The target is the damage-inducible protein DinB from Hyphomicrobiales, or possibly one domain of it. The site is a mostly helical surface with loops at its edges, and the design is a 78-residue minibinder.

Target sequence: MSILLQKLYGYHAWANSDLFDKLGTLDQDQHKVELRTAVRLINHSYVVARIFAAHLTGGQHGYTSDNTDETPALDELSAAVTSSDQWYLDYLRGVSPEKLAEAIPFTFTDGDKGYMTREEMLTHVALHGGYHRGEVGRILWQLSVTPPWDTFAVYLHRSEPPRRQQGGKQSIRA

Starting binder: MEELFRRFLGNPGAPERLYERAKERVRDGEVDISLYFKAHSLAIALKKGFPSARASLRRELSRNPSLAEIAREVLEEE

A model of the two together, with the target as the first chain:
């Protein structure tokens, strides 16, 4: 069991949900182009997450590219990402440390070969999600909309409030 | 197909049973994991009342025979 990966994915799910809530406040008719671009960025992260879910379990995913030709509706994608994030949280509760350290051969969608441990795959999916959330945050700034304030450090202190108390204490041994 | 849509939407427990049955079939090697993801995302959208949820359900049941089969099985269980 990896406590760090569990916290990372709690953050990942929270940050995704927070971003969808923010995107849902935009007028879809007024910001159609910007919303489509944001949706396509998040959909790409979702497709990558589904590809790596197949690699983690030795299954098939069926993608020939790292995105889809169709652009889903915002709420459709929100439901899909929620499902994927829950799957990853459930997977992390069941996977053993030995399985996490196991290196898995796989094939990228362009045919190139890959070799990564399960924990590397899990770390990649979370980091990749953050990378594209940053791009969506830039789109929001261009619309004069403040992106969510939802970094990993913020998540840790909001989900575990006693951390602030520990950070404020003076060491008795000082 | 319209009958399947109407019966499914009229059964509040059907969405959860749909993705649970899909999960079982993936575990048993009968279908691809992508079927579970579709079933689960539809269930989430229906539960949250998303505006696109009913159209998404109709579209997926019409173009995904495995999903339609499981939906029929779920409705037969009552």
């Amino acid at each position: 069991m990896s406590i760090l990966l569990q916290k990372l994915y709690g953050y990942h799910a929270w940050a995704n949900s927070d971003l969808f809530d923010k995107l849902g406040t935009l007028d879809q008719d007024q910001h159609k182009v910007e919303l489509r671009t944001a949706v396509r960025l998040i959909n790409h992260s979702y497709v990558v997450a589904r590809i790596f879910a197949a690699h983690l379990t030795g299954g098939q995913h069926g993608y020939t590219s790292d995105n889809t030709d169709e652009t889903p509706a915002l709420d459709e994608l929100s439901a899909a990402v929620t499902s994927s994030d829950q799957w990853y949280l459930d997977y992390l509760r069941g996977v053993s440390p030995e399985k996490l350290a196991e290196a898995i051969p796989f094939t990228f969608t362009d045919g190139d070969k890959g070799y990564m441990t399960r924990e590397e795959m899990l770390t990649h999916v979370a980091l990749h999600g953050g990378y594209h959330r940053g791009e969506v945050g830039r789109i929001l700034w261009q619309l004069s909309v403040t992106p969510p304030w939802d970094t990993f450090a913020v998540y840790l202190h909001r989900s575990e409030p006693p951390r602030r108390q520990q950070g404020g204490k003076q060491s008795i041994r000082a | 197909m319209e009958e399947l849509f109407r019966r499914f939407l009229g059964n509040p427990g059907a969405p959860e049973r749909l993705y649970e049955r899909a999960k079982e079939r993936v575990r048993d090697g009968e279908v691809d994991i992508s079927l579970y993801f579709k079933a689960h995302s539809l269930a989430i959208a229906l539960k949250k009342g998303f505006p696109s949820a009913r159209a998404s359900l109709r579209r997926e049941l019409s173009r995904n025979p495995s999903l339609a089969e499981i939906a029929r099985e779920v409705l037969e269980e009552e």

All structures and outcomes here are computed, with each effect reflecting how a model rates the predicted interface. Every step edits the template, meaning the best binder so far, and is compared with it.

Q: What does S41Y do in the binder's third helix?

A: Predicted binding is weaker. The serine lies against target A79 and A80, while the tyrosine variant has no reliable placement. A ring may be too bulky for this close approach.

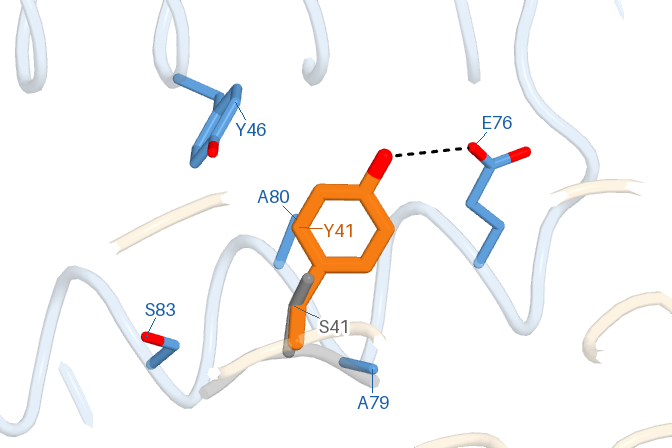
S41Y near target A79 and A80, with the old side chain gray, the new one orange and target residues blue. The close-ups each come from a single predicted structure, whose polar contacts are dashed; some don't hold up in repeat predictions, and the text doesn't count them.

Q: How does F37Q/A45K, in the same helix, fare?

A: The calculation disfavors it. Binder F37 touches target R50, A53, S84 and W87, and binder A45 only grazes A79. The model cannot settle the variant on the target, and neither edit can be blamed alone.

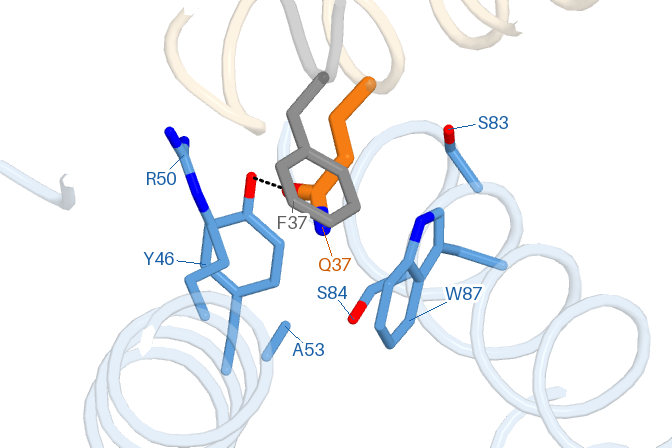
F37Q beside target R50, A53 and W87.

Q: What about F37Y/F50M?

A: This is a predicted loss. It adds a hydroxyl to the ring facing target R50 and W87, and puts a flexible chain in place of the loop ring that rests on target D75 and A79. The resulting complex is too uncertain to show which matters.

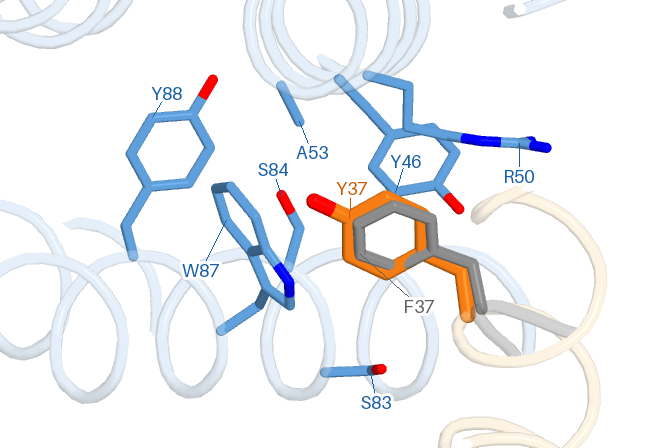
F37Y among target Y46, R50 and W87.

Q: What follows from I33L/P51R?

A: The design is more likely to bind, by the model, and becomes the template. In the third helix, leucine keeps the isoleucine's contact with target W87 and also reaches A53. In the loop, proline only brushes target D75, whereas arginine hydrogen-bonds to it through the backbone, using an amide hydrogen that proline lacks. Either edit could contribute.

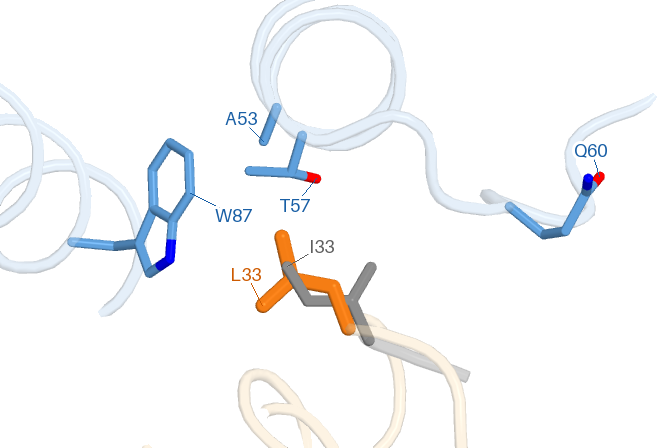
I33L near target A53 and W87.

Q: How does I44L, in the third helix, compare?

A: It brings a large predicted loss. Binder I44 nestles against target A79, T82 and S83, and the leucine variant finds no dependable pose. The two side chains are equal in size and both hydrophobic, so the position of the branch probably matters.

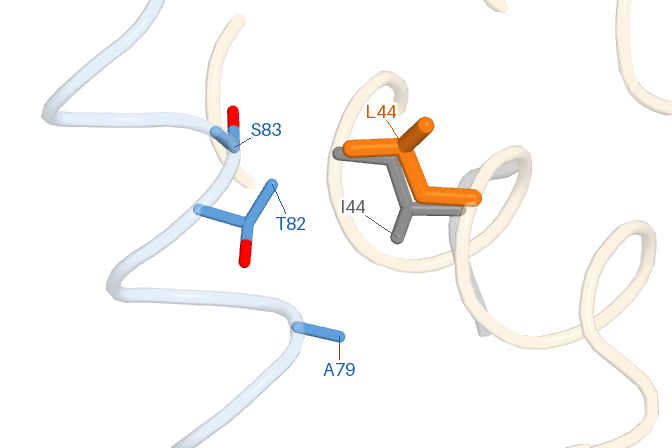
I44L facing target A79, T82 and S83.

Q: What is the effect of D32G/F37L?

A: Predicted binding is much weaker. Binder D32, in a loop, skims target Q60, while F37 spans target R50, A53, S83, S84 and W87. Glycine could loosen the loop and leucine offers less surface, but without a credible complex both explanations are guesses.

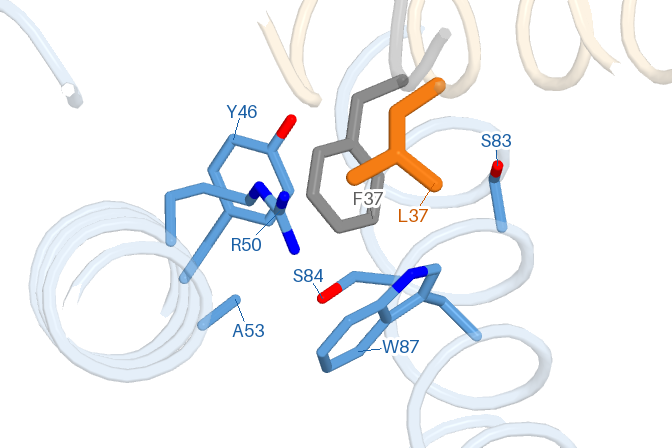
F37L beside target R50, A53 and W87.

Q: What happens with A45Y?

A: The model strongly disfavors it. The alanine makes only glancing contact with target A79, and with tyrosine the binder's position becomes uncertain. Whatever room exists here may not accommodate a rigid ring.

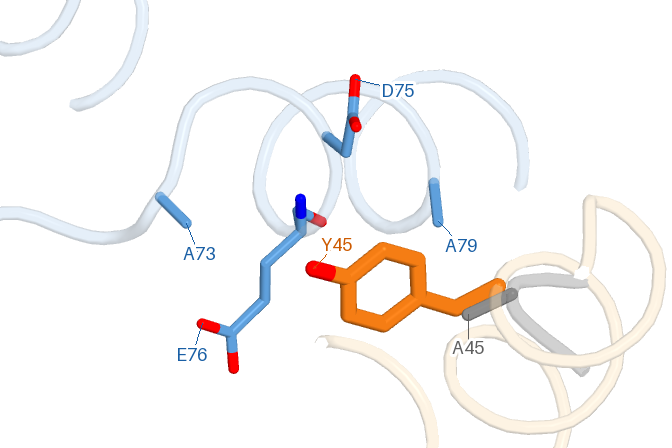
A45Y near target D75, E76 and A79.

Q: How does F37D turn out?

A: It is a large predicted gain, and the template takes it on. The aspartate gives up the ring's contacts with target A53, S83, S84 and W87, but stays against R50 and forms a salt bridge with it. A well-placed negative charge seems worth more here than broad hydrophobic coverage. The glutamine, tyrosine and leucine tried earlier all lack that charge, though each came with a second edit.

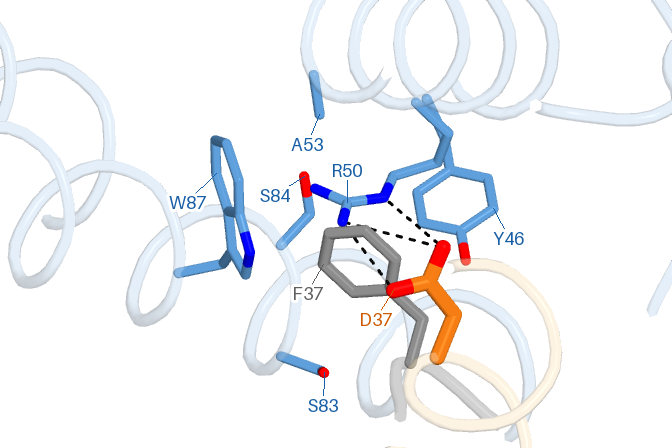
F37D with target Y46, R50 and W87.

Q: What does F50M do on its own?

A: Predicted binding is about the same, so the template keeps F50. Methionine touches target D75 and A79 just as phenylalanine does, suggesting that this loop position does not require a ring. Elsewhere, binder L33 gains a backbone-to-backbone hydrogen bond with target Q60, to no evident benefit.

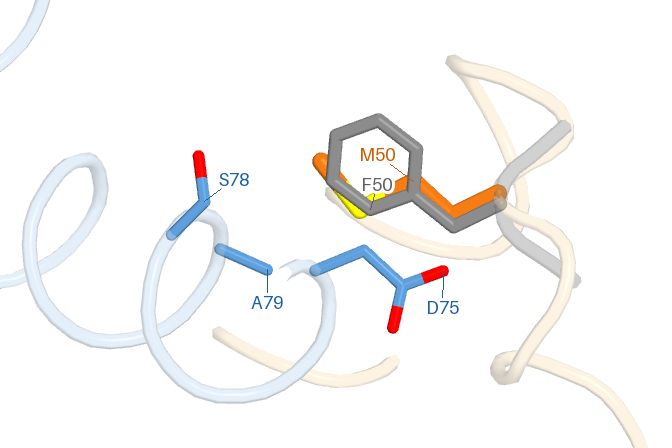
F50M against target D75 and A79.

Q: And L33F/F50L?

A: The design is far less likely to bind, by the model. A ring replaces the leucine against target A53 and W87, and a branched chain replaces the ring against target D75 and A79. No trustworthy pose emerges. Crowding at binder position 33 is plausible, but the edits are not separated.

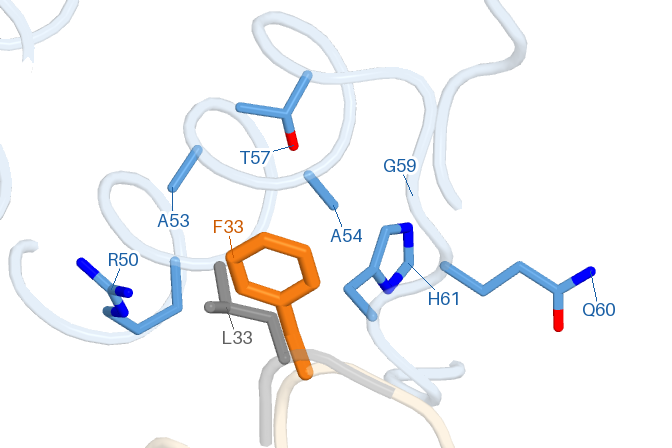
L33F near target A53, Q60 and H61.

Q: What comes of A45L/R51P?

A: Predicted binding is stronger, and both edits enter the template, returning position 51 to proline. Leucine extends the alanine's faint contact with target A79 into packing against D75, E76 and A79. The proline loses the backbone hydrogen bond to target D75.

Binder S52 now also touches target E76, and L33 makes the backbone bond with target Q60, while binder F50 leaves A79. The added leucine packing is a likely source of the gain, although it is not tested alone.

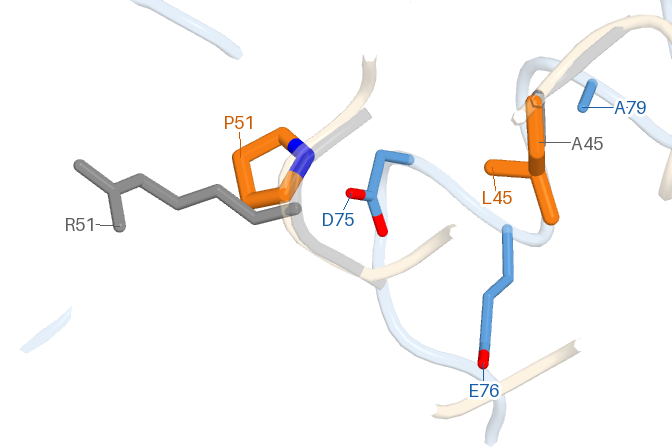
A45L/R51P alongside target D75, E76 and A79.

Q: How does L45F fare?

A: The calculation disfavors it heavily. The leucine fits against target D75, E76 and A79, but the phenylalanine variant cannot be placed with confidence. Together with the tyrosine result, this suggests space for an aliphatic chain but not for an aromatic ring.

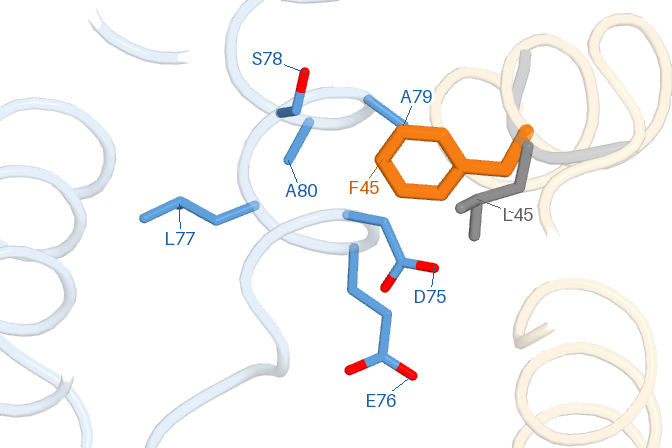
L45F, laid onto the earlier design's pose, near target D75, E76 and A79.

Q: What does L33K/S52T change?

A: Predicted binding falls sharply. Binder L33 touches target A53 and bonds to the Q60 backbone. Binder S52, in the fourth helix, hydrogen-bonds to target D75 through both backbone and side chain and lies against E76. Lysine puts a charge at a hydrophobic contact, and threonine's methyl could disturb those bonds, but the variant's pose is too doubtful to tell.

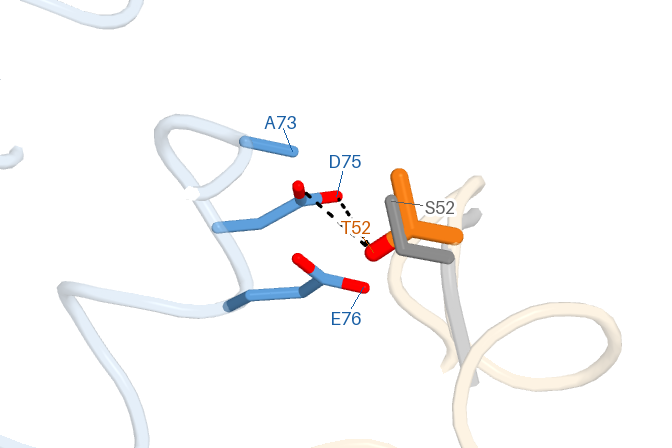
S52T beside target D75 and E76.

Q: What is the result of L33T/R63A?

A: It is a predicted loss. Threonine leaves target A53 for G59 and Q60, keeping the backbone bond and adding another hydrogen bond to the Q60 backbone. Binder D32 also picks up target H61. In the fourth helix, alanine loses the arginine's salt bridge with target E70 and makes no lasting contact. The new interactions apparently do not make up for the lost bridge, the lost A53 packing, or both.

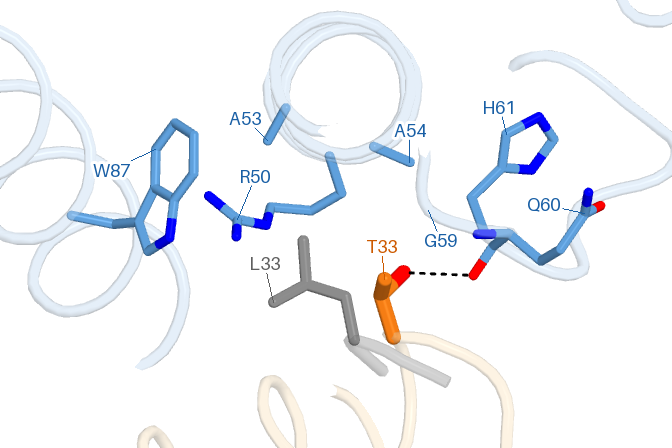
L33T near target A53, G59 and Q60.

Q: How about L33S/I44D?

A: The model rates binding as much less likely. Both edits replace hydrophobic side chains with polar ones, at position 33 against target A53 and at position 44 against target A79, T82 and S83. Burying an unpaired aspartate could be costly, but no convincing complex forms and the share of each edit is unknown.

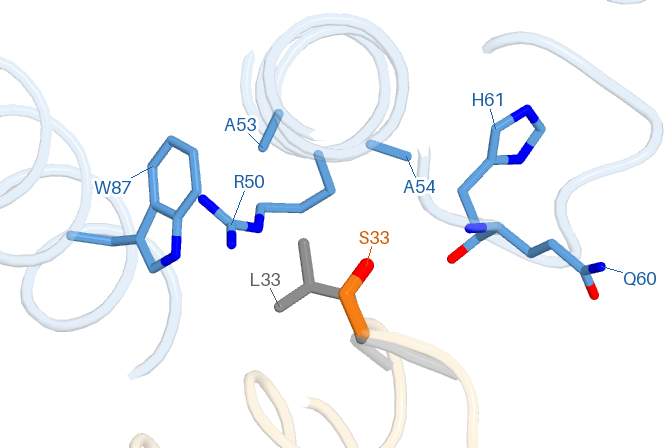
L33S, laid onto the earlier design's pose, near target A53 and Q60.

Q: What does D37E/R59F do?

A: The predicted loss is large, with no well-defined pose. Binder D37 pairs with target R50, and binder R59, in the fourth helix, pairs with target E76. Glutamate keeps its charge but reaches farther, while phenylalanine cannot form a salt bridge at all. The pair of edits leaves open whether glutamate alone would be tolerated.

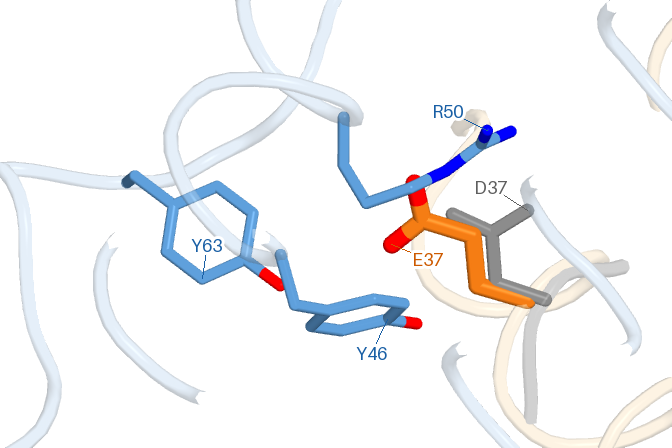
D37E, laid onto the earlier design's pose, near target Y46 and R50.

The best design overall is the template made by A45L/R51P, which differs from the start by I33L/F37D/A45L. Its predicted binding is much stronger than the starting binder's, and the model is confident in its interface.

Final binder: MEELFRRFLGNPGAPERLYERAKERVRDGEVDLSLYDKAHSLAILLKKGFPSARASLRRELSRNPSLAEIAREVLEEE

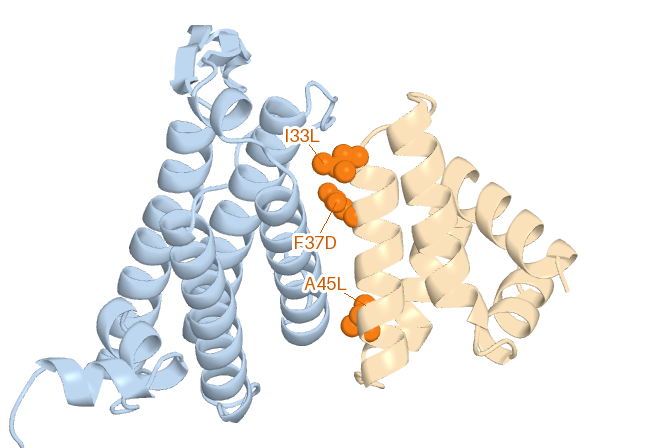
The whole final complex, with the target pale blue, the binder pale orange and the side chains that differ from the start as orange spheres.

On this target, the predictions favor a binder that pairs charges around a closely fitted helix. The clearest preference is for aspartate at binder position 37, opposite target R50. The favored design also sets binder R59 and R63 against target E76 and E70, and uses binder S52 and H40 to hydrogen-bond with target D75 and S83, though none of these four is tested alone.

For packing, the predictions favor a small residue at binder position 41 against target A80, isoleucine at 44 against A79, T82 and S83, leucine at 45 along D75, E76 and A79, and leucine at 33 against A53. Phenylalanine and methionine serve about equally at binder position 50.

They disfavor tyrosine at binder position 41, aromatic rings at 45 and even the modest change to leucine at 44. With less certainty, because those edits come in pairs, they also argue against polar or aromatic residues at 33 and against removing the arginines that face the target's glutamates.